# Shaping a nanobody against a head-tail adaptor protein

Let's begin with the surface our nanobody covers. The target is a head-tail adaptor protein from Rhodobacterales, or possibly one domain of it, and the patch is built mostly from strands and loops. It offers tryptophan rings to lean against, charged side chains to pair with, and backbone groups available for hydrogen bonds.

Here is the target: MIRAGNMREQIKFERKTETVQPSGAVQVLWQHEQTMRAELVQESAEAFLSGVERTEDRKVFRLWACDWITTELHLIHDGYTYRIAKVLPIDRLCIELHCVNAVDEVQL

And here is the starting nanobody: QVQLQESGGGVVGPGGSLRLACAFSGRISGINMIAWFRQTPGEERDFVAAILSRSGRPSYGDFVEGRFTITRDNAKNTVNLQMNFLKPEDTADYYCAAIYGDLPMEESLYWGQGTQVTVSS

A model of the two together, with the target as the first chain:
Amino acid sequence: MIRAGNMREQIKFERKTETVQPSGAVQVLWQHEQTMRAELVQESAEAFLSGVERTEDRKVFRLWACDWITTELHLIHDGYTYRIAKVLPIDRLCIELHCVNAVDEVQL
Amino acid sequence: QVQLQESGGGVVGPGGSLRLACAFSGRISGINMIAWFRQTPGEERDFVAAILSRSGRPSYGDFVEGRFTITRDNAKNTVNLQMNFLKPEDTADYYCAAIYGDLPMEESLYWGQGTQVTVSS
């Protein structure tokens, strides 16, 4: 069988680091944690009725089981940043990540 | 990518113990977990145990029932499966597998050649 390419999604994880500067200000940095491959199981855009139209980009990824991935990490896919709303075990070998694009949520 | 070599298989009586080893070499970066599977003729491979590369957290198939222990020796690049209280039902070819988290799903799983475990009276 000839495959034109196993088009699997590349996802990157970032971890938040906070430091207190000598001035007392808090510096926030998102630092690269790791790159993984995942299956994009679902994606959608939703509009909410609230007097102002909202568009929310949602994605579900399936990947090999990890216990270092938490909802505190950010996920980068195709240059867009997502927050991880849920980390769900699927079986002993895989998890699903339910993700929401954080940038699209702030339009009001 | 990775090369895997199993060892430690053999013949034991019921209730006996064996210790399987999986030595791995080659590309080790990107391996998300090392796992053991087993197969009897005419059946699909069954999950036995896995150990996550970063945390060392183990997981086990339901049939293990606390009888097996998977451990990792990073200095020797080996993963061991201690099998205790062996039953005739545990007779199978046991395979070590490496699972890459940074490769597409279809290209992420690499198998060793297997080692036979026989539990007989």

All structures and binding outcomes here are computed predictions, and none comes from an experiment. Residues are numbered sequentially along each chain, not by an antibody convention. We compare each variant with the best design so far, which we call the reference.

## 1. L52I+E106I

In the binder's CDR2, L52 rests against target D67, while E106 in CDR3 only grazes target N6. The pair is strongly disfavored by the calculation, and no reliable complex emerges. Isoleucine branches closer to the backbone and may fit poorly, but we cannot separate the two mutations.

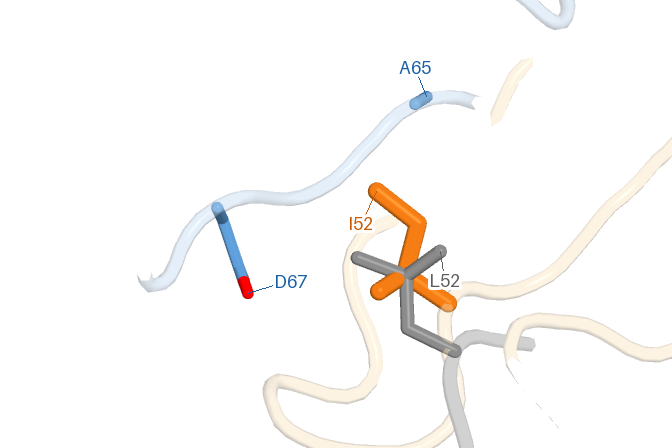
L52I beside target A65 and D67, with the old side chain gray, the new one orange and target residues blue. Here and below, any dashes link polar atoms that lie close in one sampled model; the text goes by what most predictions agree on, which may be fewer bonds.

## 2. L103D+M105L

Both positions lie in CDR3, where L103 brushes target R37 and M105 lies against target R8 and W64. Predicted binding is essentially unchanged, so the reference stays. The backbone of D103 now hydrogen-bonds to target R37, while L105 loses the methionine's packing and merely skims R37. Perhaps gain and loss cancel.

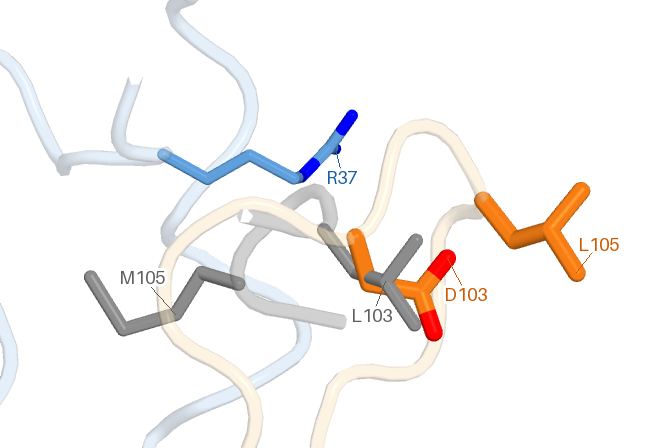
L103D+M105L near target R37, with the old binder laid onto the new pose.

## 3. Y100F

Y100, in CDR3, hydrogen-bonds through its backbone to target W64. The calculation is indifferent to this mutation, and we leave it behind. F100 makes only light contact with W64, so neither that bond nor the tyrosine hydroxyl seems essential.

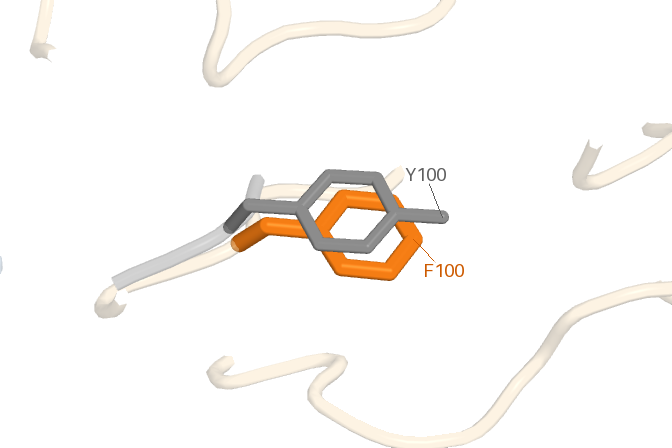
Y100F, with no target residue close enough to draw.

## 4. R54S+S55N

In CDR2, R54 forms a salt bridge with target E33, hydrogen-bonds to Q34 and leans on W68. Its neighbor S55 hydrogen-bonds to target D67. This variant is a far poorer predicted binder, with no dependable placement on the target. Disturbing several polar contacts at once is a plausible cause.

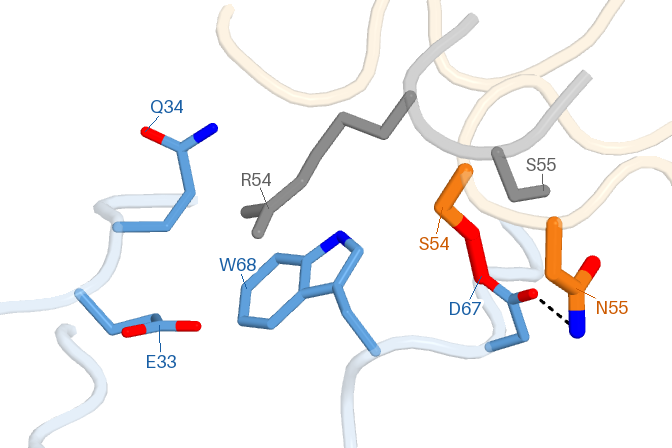
R54S+S55N with target E33, Q34, D67 and W68.

## 5. P104Y

P104, in CDR3, just reaches target R37. With tyrosine there, computed binding stays about level, and we keep the proline. Y104 finds no lasting partner, although binder D102 gains a backbone hydrogen bond to target R37 and binder L103 settles against target Q10 and T35. The loop apparently rearranges without net benefit.

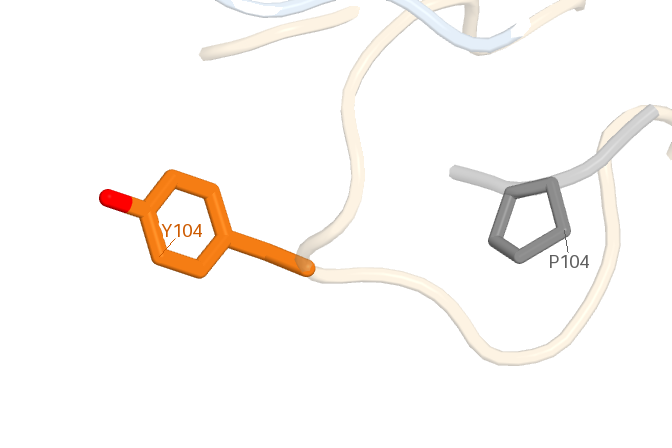
P104Y, with the old binder laid onto the new pose and no target residue near enough to draw.

## 6. R54V

Now R54 changes alone, putting its contacts with target E33, Q34 and W68 in play. The variant is predicted to bind much more weakly, and its pose is uncertain. A likely reason is that valine's short, nonpolar side chain can replace neither the salt bridge nor the hydrogen bond.

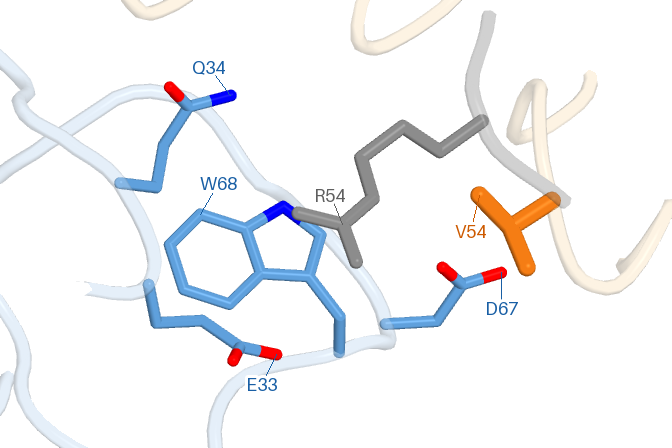
R54V with target E33, Q34, D67 and W68.

## 7. R54F+R57Y

Here two CDR2 arginines become aromatic: R54, which engages target E33, Q34 and W68, and R57, which lightly touches target D67. The combination is computed to be highly unfavorable and yields no trustworthy complex. Lost polar contacts at 54 could explain this, though R57Y may contribute.

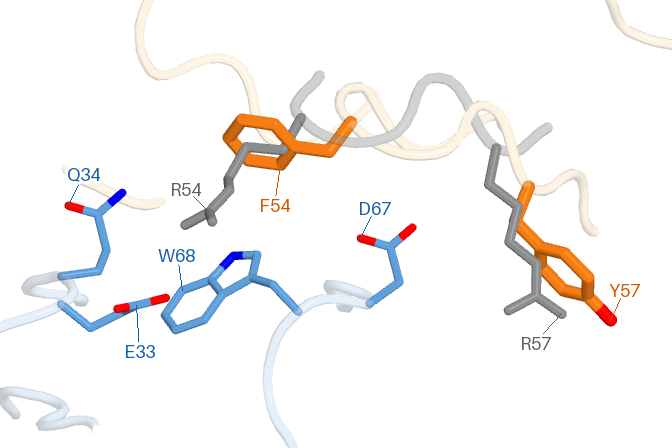
R54F+R57Y with target E33, Q34, D67 and W68.

## 8. R54M+L103G

Methionine replaces the arginine that meets target E33, Q34 and W68, and glycine replaces the CDR3 leucine that brushes target R37. The result is a poorer predicted binder. M54 still lies against W68 but loses both polar contacts, while the G103 backbone hydrogen-bonds to R37. Packing alone seems insufficient at 54, although glycine's flexibility may also carry a cost.

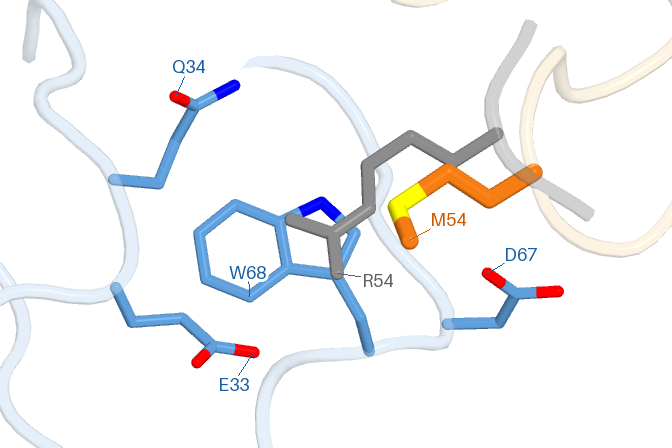
R54M with target E33, Q34, D67 and W68.

## 9. N32S

Over in CDR1, N32 hydrogen-bonds to the backbone of target A65. Serine is disfavored by the calculation. S32 makes only glancing contact with target M36, W64 and A65, probably because it is too short to keep that bond.

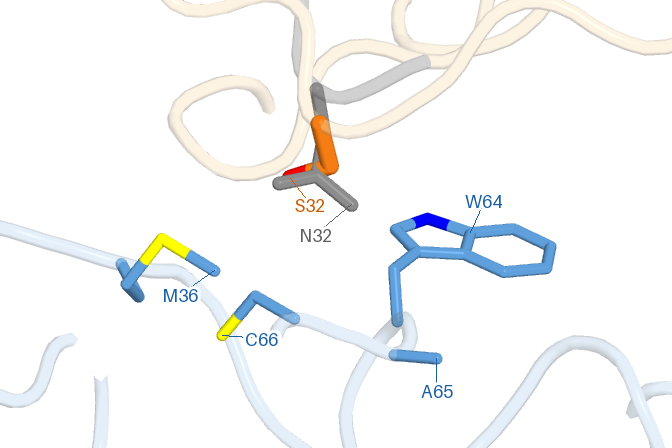
N32S with target M36, W64, A65 and C66.

## 10. L52Y+S108V

L52 in CDR2 sits against target D67, and S108 in CDR3 hydrogen-bonds to target W64. Predicted binding is far weaker, with no convincing pose to inspect. Tyrosine may crowd the target loop, and valine has no hydroxyl to offer, so either could be responsible.

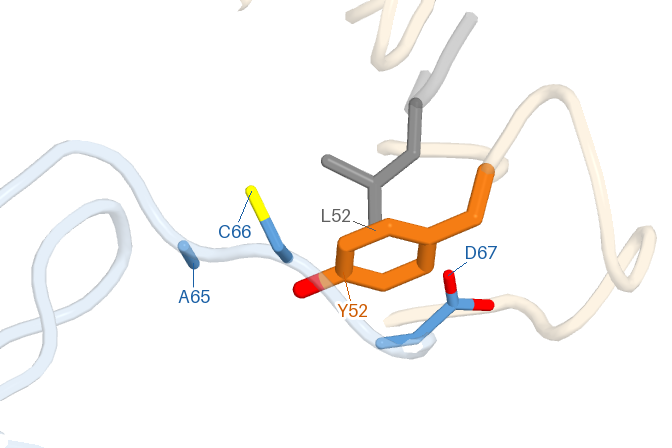
L52Y with target A65, C66 and D67.

## 11. E107P

E107, in CDR3, has no persistent contact with the target. The calculation finds little difference with proline, so the reference holds. P107 has no steady partner either, which suggests that this position tolerates change in the present loop.

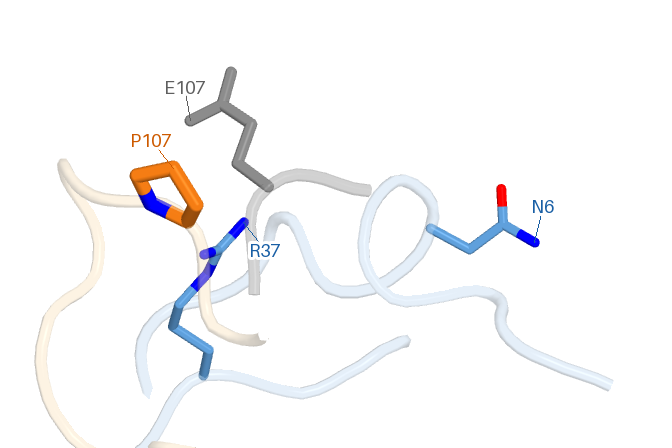
E107P with target N6 and R37.

## 12. G101V

G101, in CDR3, makes a backbone-to-backbone hydrogen bond with R37 on a target strand. The valine variant is predicted to bind more weakly. Yet V101 keeps the bond and adds packing against target M36 and W64, so the contacts don't explain the result. Valine may strain a backbone shape that suits glycine.

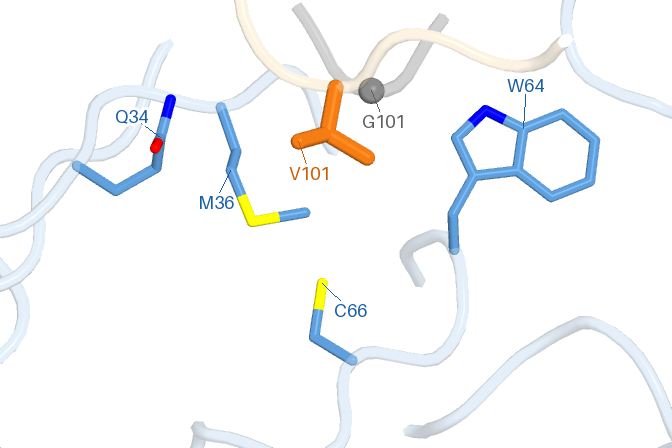
G101V with target Q34, M36, W64 and C66.

## 13. N32S+R54D

Our reference is still the starting nanobody, where N32 bonds to the backbone of target A65 and R54 engages target E33, Q34 and W68. This pair is favored by the calculation and becomes the new reference.

S32 again only grazes the target. D54, however, nestles against target C66, D67 and W68 and hydrogen-bonds to the backbone of the latter two, despite D67's nearby negative charge. Binder L52 gains packing with target C66, and binder S55 with target D67.

Because N32S alone is unfavorable in the model, R54D probably drives the gain. A short carboxylate is well suited to accepting hydrogen bonds from a loop's backbone amides, which valine, phenylalanine and methionine cannot match.

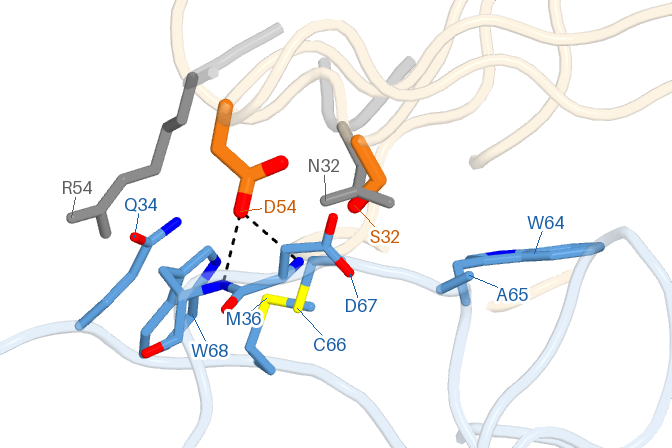
N32S+R54D with target Q34, M36, W64, A65, C66, D67 and W68.

## 14. E106D+L109F

In this reference, neither E106 nor L109 of CDR3 holds a steady contact with the target. The variant is predicted to bind more tightly, and we carry both mutations forward.

D106 forms a salt bridge with target R8, and F109 rests on target W64. Nearby, binder E107 also pairs with R8, while binder P104 and M105 pack against R8 and W64, respectively. Aromatic packing and complementary charge both plausibly help, but we cannot divide the credit.

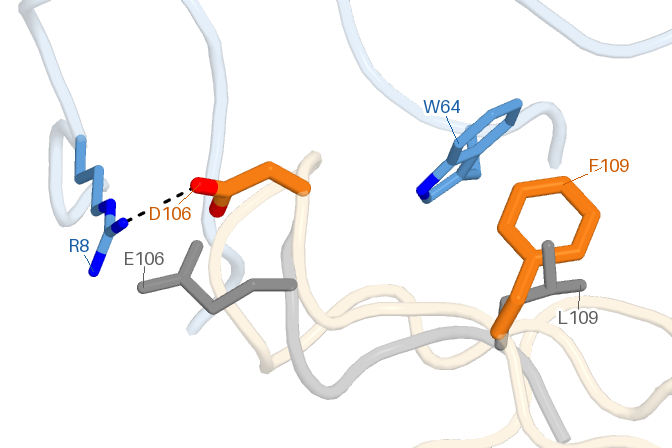
E106D+L109F with target R8 and W64.

## 15. G30F+I99Y

G30 in CDR1 has no regular target partner, whereas I99 in CDR3 presses against target W64. These mutations are computed to be very unfavorable, leaving no reliable pose, and we drop them. Tyrosine may overfill the space beside W64, or phenylalanine may distort CDR1.

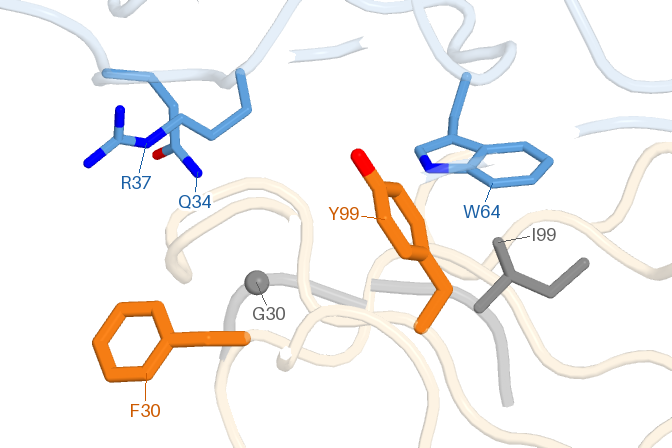
G30F+I99Y with target Q34, R37 and W64.

## 16. M105G

M105, in CDR3, lies against target W64 in the reference. The glycine variant is a better predicted binder, and we keep it. G105 makes a backbone-to-backbone hydrogen bond with target M7. Meanwhile, binder D106 and E107 lose their salt bridges to target R8, and binder S108 loses its packing against W64. Glycine may let the main chain approach closely enough to outweigh those losses.

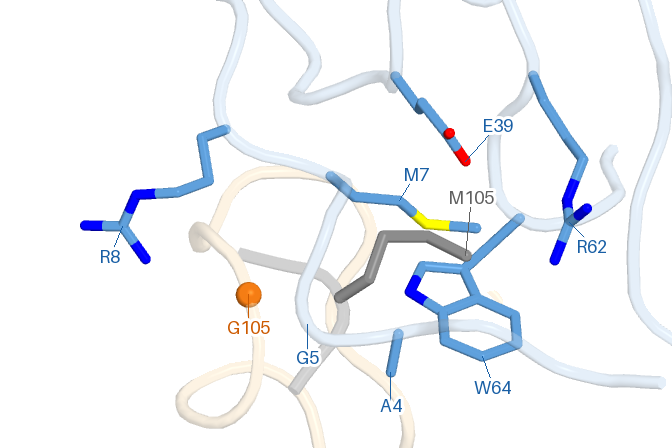
M105G with target A4, G5, M7, R8, E39, R62 and W64.

## What this target wants

The best design is variant 16, carrying N32S+R54D+M105G+E106D+L109F. It is a far better predicted binder than the start, and its interface is modelled with confidence.

Here is its sequence: QVQLQESGGGVVGPGGSLRLACAFSGRISGISMIAWFRQTPGEERDFVAAILSDSGRPSYGDFVEGRFTITRDNAKNTVNLQMNFLKPEDTADYYCAAIYGDLPGDESFYWGQGTQVTVSS

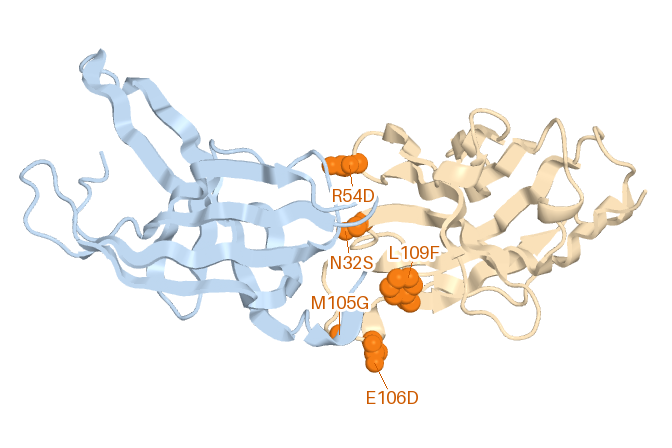
The whole final complex, with the target pale blue, the binder pale orange and side chains that differ from the start as orange spheres.

So what do the predictions favor? First, they favor a close, polar fit between CDR2 and the target loop from A65 to W68. Aspartate at binder position 54 bonds to that loop's backbone, L52 supplies packing, and S55 and R57 meet target D67 with a hydrogen bond and a salt bridge.

Second, they favor hydrophobic company for target W64, provided by binder M33, I99 and the aromatic F109, with a hydrogen bond from S108. Third, they favor glycine at binder positions 101 and 105, where the main chain pairs with target R37 and M7.

The framework contributes too, though no variant tests it. Binder F47 covers target R92 and L93, while binder Y60 and D62 hold R92 through a backbone hydrogen bond and a salt bridge.

The predictions argue against nonpolar side chains at 54, valine at 101 and N32S on its own. They also suggest caution about replacing L52 or enlarging I99, although that evidence comes only from paired mutations. On this surface, well-placed backbone hydrogen bonds appear to count for more than added bulk.